The target was a STAS/SEC14 domain-containing protein from Flavobacteriaceae, possibly one domain of it: MRLTESQLKSKILKTYNLKNGIAHFFENFVVIETSEGVFSDFENSKDLISLIDLHFGTQKPFGIISNRVNSYSINILDSEKFKQRFPNAKAKAVVAYSNRTTDISKLESYFCHIKRKDFTCLLESEKWMRKELNNSNVTI

The starting design was an 81-residue minibinder: GKKRKKLRKFAIALAIQMLYYIEDQEDFDKLNDIAEKYFSEEELLEDPDYAELFAEELREAGLDDYAKELEEKVEEYEKKN

Predicted structure:
Amino acid sequence: MRLTESQLKSKILKTYNLKNGIAHFFENFVVIETSEGVFSDFENSKDLISLIDLHFGTQKPFGIISNRVNSYSINILDSEKFKQRFPNAKAKAVVAYSNRTTDISKLESYFCHIKRKDFTCLLESEKWMRKELNNSNVTI
Amino acid sequence: GKKRKKLRKFAIALAIQMLYYIEDQEDFDKLNDIAEKYFSEEELLEDPDYAELFAEELREAGLDDYAKELEEKVEEYEKKN
């Protein structure tokens, strides 16, 4: 389910159409829907990186929801570059709509340095993300 | 050391990349199982011939084209280092 087809649509603060997909910003997390057939890496995600910096900076705790409504791939080796750029990223949710995507995400998780959870439901991922970030906000 | 950890991560990242493009479900399941094994076994990941062992297991499973691609790309990576 795309974010704009869900009950979460009314809670979006800002939507951006980017080179590699769509980013929907909330107060302390971003939902990313990467375009079909993209090979995503750190270099070709500079527009998204700039927007994450604009909204959250490098100190405010935030989360990422990867809503995998399309088939795309990532350069998983760049996960370290993303962590170094945003040490304030605290949680990642992956919403998968196929067993293949779930299997691939499990392997990807070995490269992930922040708390990560896989889901098959977008609304459940949002509930989890809000709970995780509330725990992080206690340490502000 | 540090070069060996980078080679290991590179080989595993290649396997993830291949999984994105495999159309045959049986081939996908075989490669995924082998990759998962190689992630979860600490002793295997420290083997100096890690990439060769990975490619051999791919061939034993009938994934010869993927084994060849892995070997070629690992060789290219090693030449740059």

The site centred on a target helix bearing charged Arg100, Asp103, Lys106 and Glu108 among hydrophobic Ile104, Leu107, Tyr110 and Phe111. The binder's first two helices lay against it, and helix 1 also reached target Phe39 and the stretch from Tyr72 to Leu77. All structures and binding outcomes were computed rather than measured.

Step 1 changed lysine 9 to glutamate in helix 1 and glutamine 25 to aspartate in helix 2. Lys9 had rested on target Phe111, and Gln25 had hydrogen-bonded to target Arg100. Next to the starting design, the variant was predicted to bind better, and it became the working design. Glu9 still touched Phe111, while Arg100 gained a salt bridge with Asp25 and a hydrogen bond to the backbone of binder Glu23. Closer engagement of that arginine may have helped, but neither replacement was tried alone.

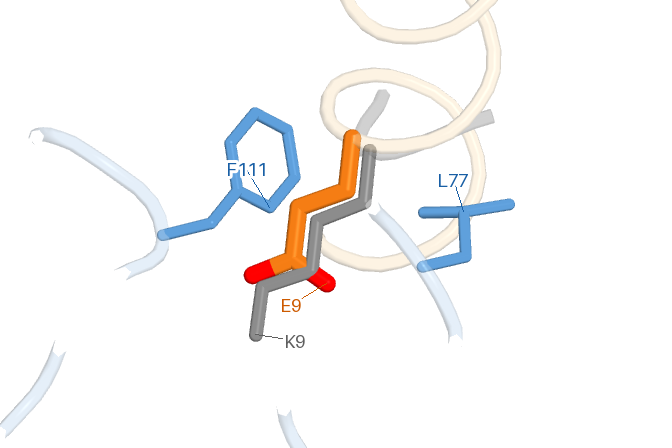
Lysine 9 to glutamate, with the old side chain gray, the new one orange, and target Leu77 and Phe111 blue. Throughout, dashed lines are the polar contacts of just the one model drawn; only those that persist from model to model count as bonds in the text.

Step 2 changed tyrosine 20 to tryptophan in helix 1 and alanine 35 to threonine in helix 2. Tyr20 had touched target Tyr72, Ser73 and Ile104 and hydrogen-bonded to Glu108; Ala35 had touched target Leu107. The predicted effect on binding was neutral, and the working design stayed. Trp20 lost the hydrogen bond but added target Ser71, perhaps an even trade, and Thr35 remained on Leu107.

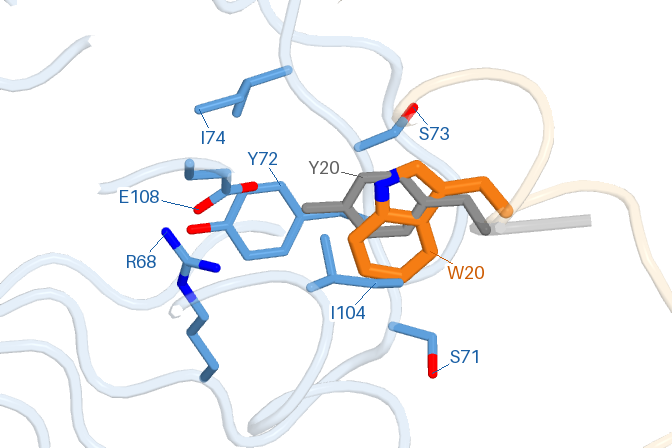
Tyrosine 20 to tryptophan, with target Ser71, Tyr72, Ser73, Ile104 and Glu108.

Step 3 changed glutamine 17 to arginine, in helix 1 against target Phe39, and aspartate 25 to glutamate, at the bridge to target Arg100. The pair was modelled as affinity-neutral and was not kept. Arg17 stayed on Phe39, while Glu25 made no steady contact. Arg100 switched from the backbone of binder Glu23 to that of Leu19, suggesting that it could manage without the salt bridge.

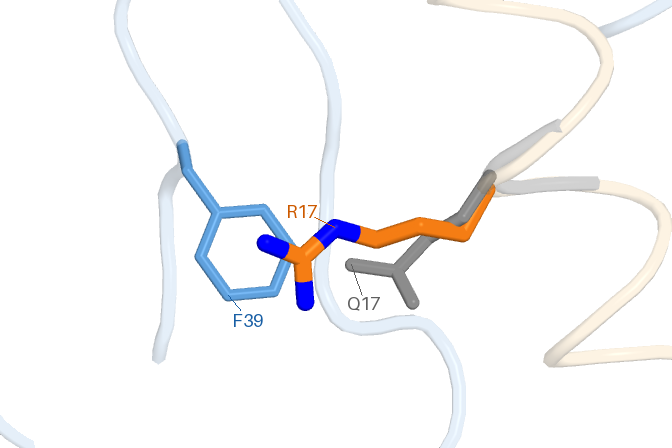
Glutamine 17 to arginine, with target Phe39.

Step 4 changed glutamine 17 to methionine, beside target Phe39, and phenylalanine 28 to tyrosine, where helix 2 met target Arg100, Asp103 and Ile104. Next to the working design, the variant was predicted to bind far worse. Met17 kept its contact. Tyr28 hydrogen-bonded to Asp103 and the Arg100 backbone but left Ile104. Accommodating the hydroxyl may have displaced the ring, though its effect was not isolated.

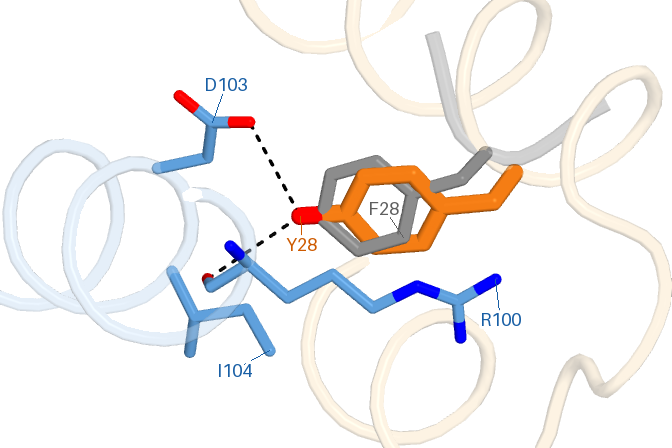
Phenylalanine 28 to tyrosine, with target Arg100, Asp103 and Ile104.

Step 5 changed alanine 11 to valine and tyrosine 21 to asparagine, both in helix 1. Ala11 had made no lasting contact, and Tyr21 had only grazed target Ser73. The computed effect on binding was an improvement, and both were carried forward. Neither new residue held on to the target, so their contacts did not explain the gain, although binder Gln17 acquired a hydrogen bond to the backbone of target Ile74.

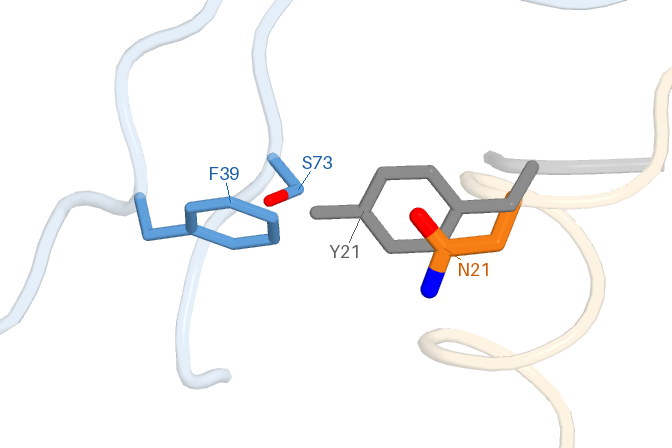
Tyrosine 21 to asparagine, with target Phe39 and Ser73.

Step 6 changed alanine 13 to isoleucine, isoleucine 16 to lysine, glutamine 17 to alanine and, in helix 2, asparagine 32 to histidine. On the target, Ala13 had touched Leu77, Ile16 both Leu107 and Glu108, Gln17 the Ile74 backbone, and Asn32 Asp103. The set was modelled as strongly affinity-reducing. Lys16 left Leu107, forming a salt bridge with Glu108 and a hydrogen bond to the Ile74 backbone, while binder Tyr20 lost its bond to Glu108. Ile13 moved to target Phe39 and Asn75, Ala17 lost contact, and His32 added Leu107. Burying lysine near target Ile76 and Ile104 may have cost more than its new bonds repaid, but any of the four could have contributed.

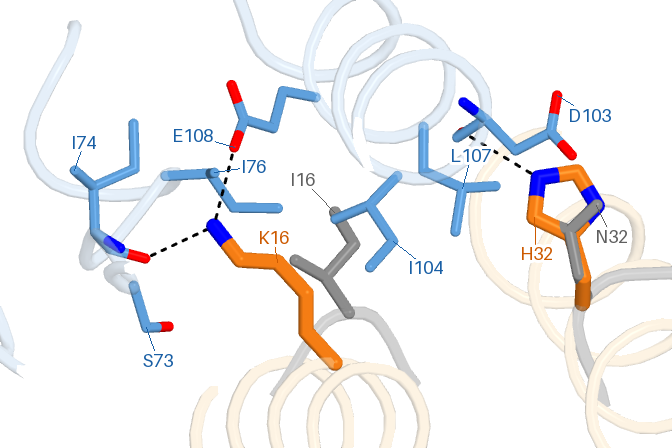
Isoleucine 16 to lysine and asparagine 32 to histidine, with target Ile74, Ile76, Asp103, Ile104, Leu107 and Glu108.

Step 7 changed tyrosine 20 to phenylalanine, at the hydrogen bond to target Glu108, and alanine 35 to asparagine, against target Leu107. The variant was expected to bind worse than the working design. Phe20 kept the ring's packing and added target Ile74, but Glu108 lost both that bond and its contact with binder Ile16. Since tryptophan had given up the bond without net harm, placing the polar Asn35 on a leucine was also a plausible cause.

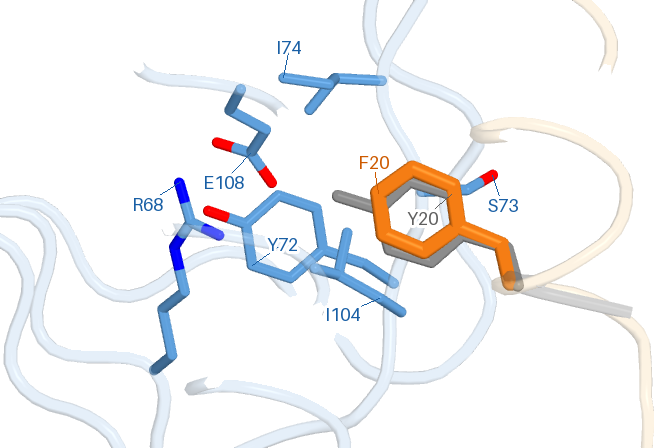
Tyrosine 20 to phenylalanine, with target Tyr72, Ser73, Ile74, Ile104 and Glu108.

Step 8 changed arginine 4 to serine and isoleucine 12 to leucine in helix 1, and phenylalanine 39 to lysine and glutamate 42 to methionine in helix 2. Ile12 had touched target Phe111, and binder Phe39 target Tyr110; the others had no steady partner. Judged against the working design, the predicted effect was an improvement, and all four were kept. Leu12 and Met42 both reached Tyr110. Lys39 lay along target Leu107 and Tyr110 and hydrogen-bonded to Ser109 and the Lys106 backbone, suiting both its hydrocarbon stem and its amine. Ser4 made no contact. Jointly enclosing Tyr110 may have helped.

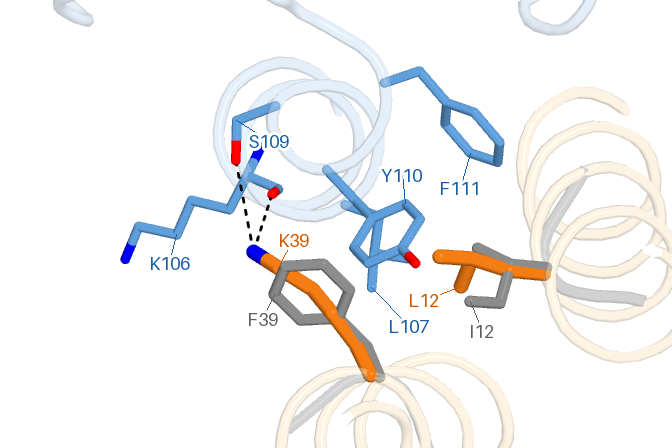
Phenylalanine 39 to lysine and isoleucine 12 to leucine, with target Lys106, Leu107, Ser109, Tyr110 and Phe111.

Step 9 changed aspartate 33 to lysine in helix 2 and glutamate 46 to aspartate in a loop, neither in steady contact with the target. The pair was computed to be affinity-neutral and was set aside. The new residues also stayed clear, which probably explained why even a charge reversal mattered little.

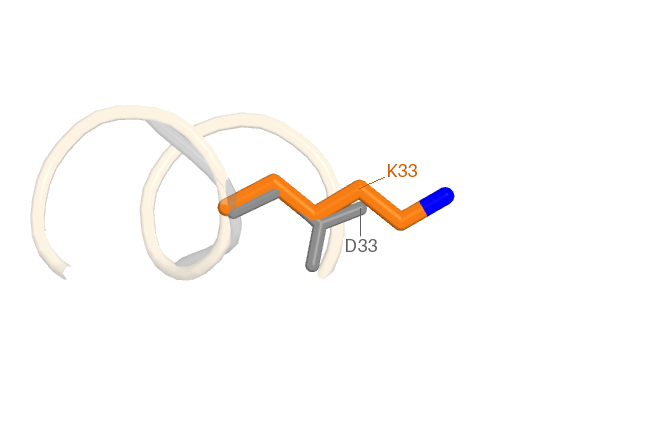
Aspartate 33 to lysine, with no target residue near enough to draw.

Step 10 changed leucine 12 to phenylalanine, glutamine 17 to asparagine, leucine 19 to glutamine and lysine 39 to aspartate. On the target, Leu12 had touched Tyr110 and Phe111, Gln17 had brushed Phe39, Ile74 and Asn75, Leu19 had covered Ile104, and Lys39 had bonded to Lys106 and Ser109. Next to the working design, the variant was predicted to bind worse. Phe12 added target Leu107 and Asn17 remained marginal. The short Asp39 lost lysine's hydrogen bonds, and Gln19 put an amide on hydrophobic Ile104; either could have accounted for the decline.

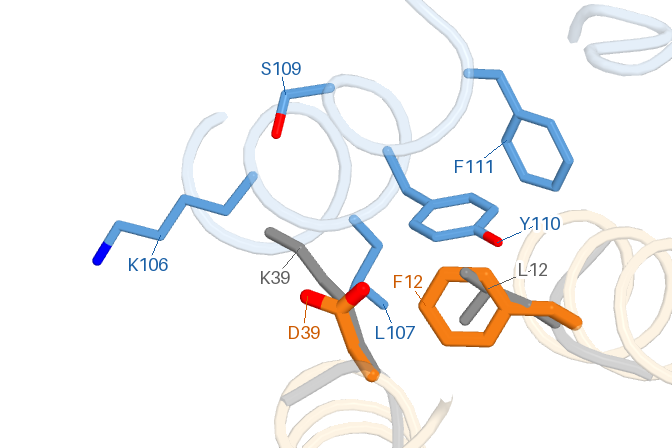
Leucine 12 to phenylalanine and lysine 39 to aspartate, with target Lys106, Leu107, Ser109, Tyr110 and Phe111.

Step 11 changed glutamate 9 to valine, phenylalanine 10 to leucine, aspartate 25 to proline and phenylalanine 28 to leucine. On the target, Glu9 had touched Tyr110 and Phe111, Phe10 had skimmed Leu77, Asp25 had paired with Arg100, and Phe28 had spanned Arg100, Asp103 and Ile104. The modelled effect on binding was a reduction. Val9 retained only Phe111 and Leu28 only Arg100, Leu10 still skimmed Leu77, and Pro25 lost the bridge. Several modest losses may have added up.

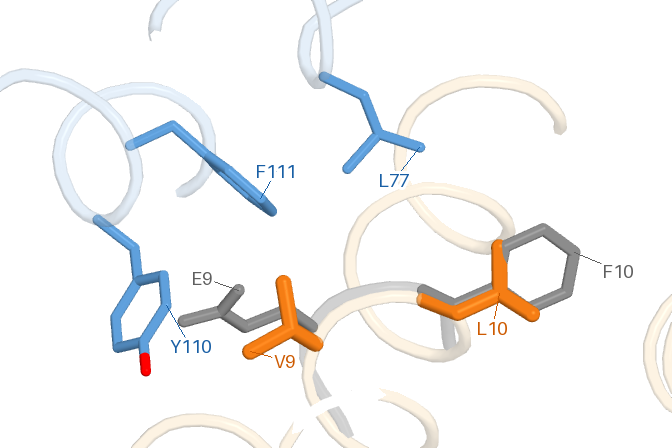
Glutamate 9 to valine and phenylalanine 10 to leucine, with target Leu77, Tyr110 and Phe111.

Step 12 changed leucine 12 to aspartate, against target Tyr110 and Phe111, and glutamine 17 to methionine, loosely beside target Phe39, Ile74 and Asn75. The pair was predicted to be affinity-neutral and was not adopted. Asp12 kept only Phe111, and binder Glu9 lost both rings, while Met17 settled on target Phe39. Either the new packing compensated or this edge of the interface was forgiving.

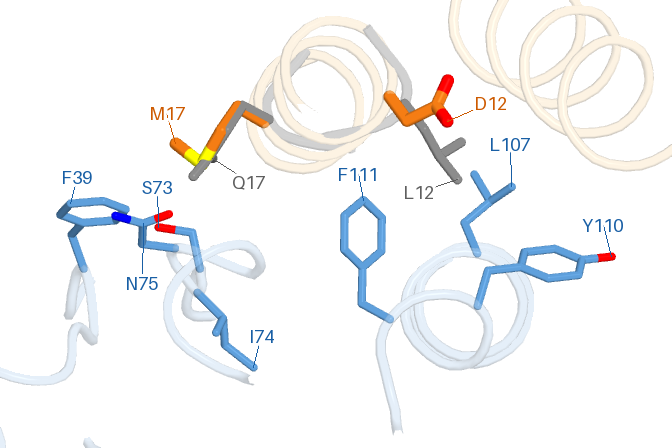
Glutamine 17 to methionine and leucine 12 to aspartate, with target Phe39, Ile74, Asn75, Tyr110 and Phe111.

Step 13 changed glutamate 9 to leucine, isoleucine 16 to alanine, isoleucine 22 to tryptophan and phenylalanine 28 to aspartate. Glu9 had touched target Tyr110 and Phe111, and Ile16 target Leu107, Glu108 and Phe111. The loop backbone at Ile22 had bonded to target Arg100, which Phe28 covered along with Asp103 and Ile104. The variant was predicted to bind far worse than the working design and could not be placed reliably, leaving no contacts to interpret. Removing two central hydrophobic side chains was a likely cause.

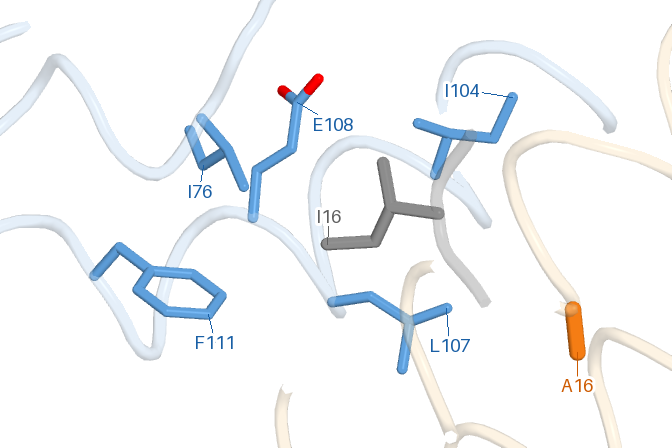
Isoleucine 16 to alanine, laid onto the working design's pose, with target Ile76, Ile104, Leu107, Glu108 and Phe111.

Step 14 changed alanine 13 to tyrosine, next to target Leu77, and tyrosine 20 to isoleucine, among target Tyr72, Ser73, Ile104 and Glu108. The computed effect on binding was neutral, so the working design stood. Ile20 touched only Ser73, while Tyr13 covered target Asn75 as well as Leu77. Added bulk at one position may have offset its loss at the other.

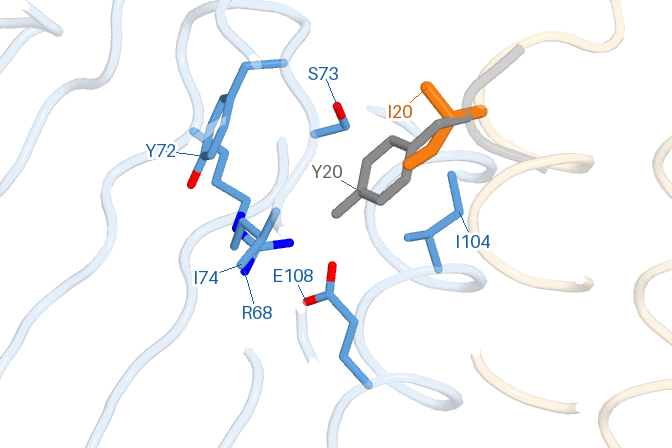
Tyrosine 20 to isoleucine, with target Tyr72, Ser73, Ile104 and Glu108.

Step 15 changed phenylalanine 28 to leucine, against target Arg100, Asp103 and Ile104, and methionine 42 to lysine, against target Tyr110. The pair was modelled as affinity-neutral and was not kept. Leu28 held only Arg100, and Lys42 lost contact. Arg100 bonded to the binder backbone at Leu19 and Tyr20 instead of Glu23. A smaller nonpolar residue apparently sufficed at 28, so Leu28 alone was unlikely to explain step 11.

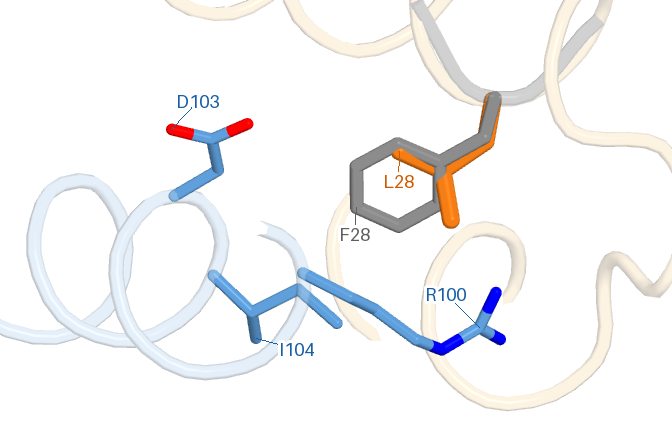
Phenylalanine 28 to leucine, with target Arg100, Asp103 and Ile104.

Step 16 changed aspartate 25 to tyrosine, phenylalanine 28 to glutamine, asparagine 32 to serine and lysine 39 to tryptophan. These helix 2 residues had lined the target helix from Arg100 past Asp103 to Tyr110. Next to the working design, the variant was expected to bind worse. Tyr25 lost the salt bridge, Gln28 kept only Arg100, and Ser32 stayed on Asp103. Trp39 touched only Tyr110, which parted from binder Glu9 and Met42. Polarity at 28 and the loss of lysine's hydrogen bonds were both plausible causes.

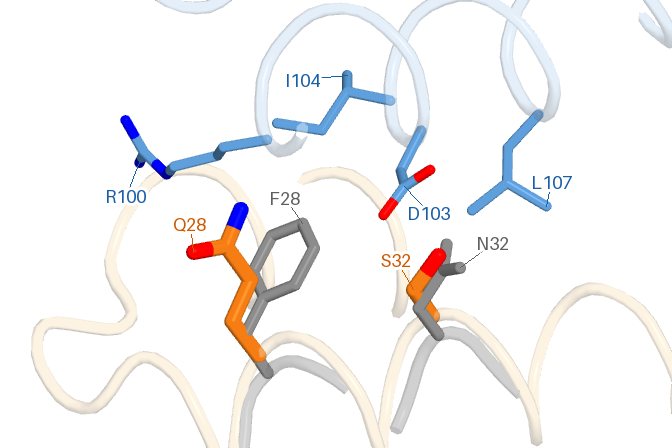
Phenylalanine 28 to glutamine and asparagine 32 to serine, with target Arg100, Asp103, Ile104 and Leu107.

Step 17 changed leucine 12 to proline and glutamate 43 to lysine. Leu12 had touched target Tyr110 and Phe111, and Glu43, in helix 2, had hydrogen-bonded to that tyrosine. The predicted effect on binding was a reduction. Pro12 kept only Phe111, and Lys43 had no steady partner. Aspartate at 12 had given up Tyr110 without net harm, so proline's strain on helix 1 or the missing Glu43 bond seemed the likelier reason.

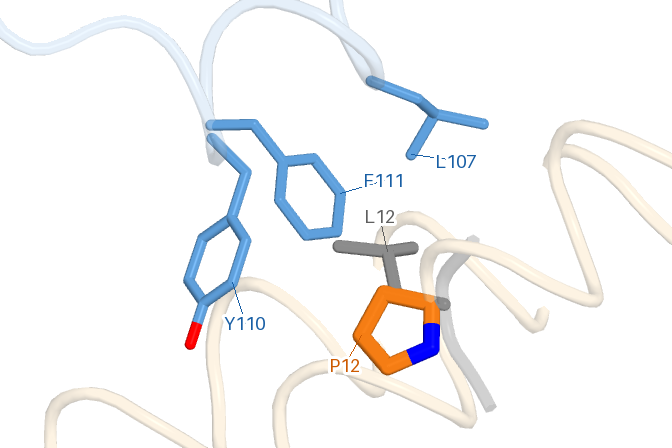
Leucine 12 to proline, with target Leu107, Tyr110 and Phe111.

The best design overall combined the replacements of steps 1, 5 and 8 and was predicted to bind far better than the start, with a confidently modelled interface: GKKSKKLREFVLALAIQMLYNIEDDEDFDKLNDIAEKYKSEMELLEDPDYAELFAEELREAGLDDYAKELEEKVEEYEKKN

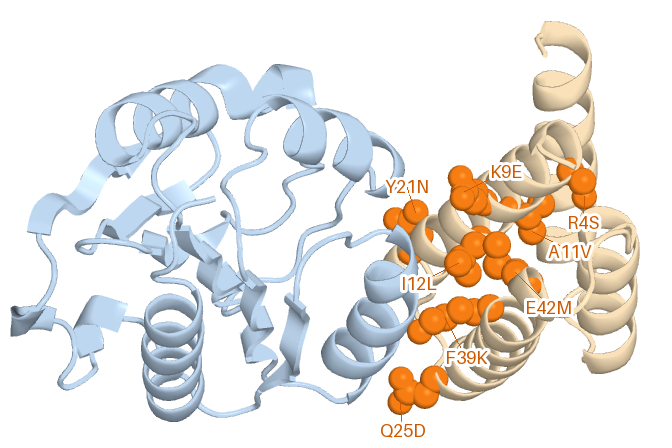
The final complex, with the target pale blue, the binder pale orange and side chains that differ from the start as orange spheres.

The predictions favored a binder with a nonpolar centre, in which Ile16, Leu19, Phe28 and Ala35 covered target Ile104, Leu107 and Phe111. At one end, target Arg100 met the binder's loop backbone and Asp25, though the salt bridge appeared dispensable. At the other, binder Glu9, Leu12, Lys39, Met42 and Glu43 surrounded target Tyr110, with a long hydrogen-bond donor preferred at 39. Binder Tyr20 linked the target's loop and helix, but variants with tryptophan or isoleucine there held level, as did one with leucine at 28.

The predictions disfavored variants with lysine or alanine at binder position 16, a polar group at 28, an amide at 19 or 35, aspartate or tryptophan at 39, or proline in either contact helix. Every replacement came with others, so these preferences remained inferences about combinations.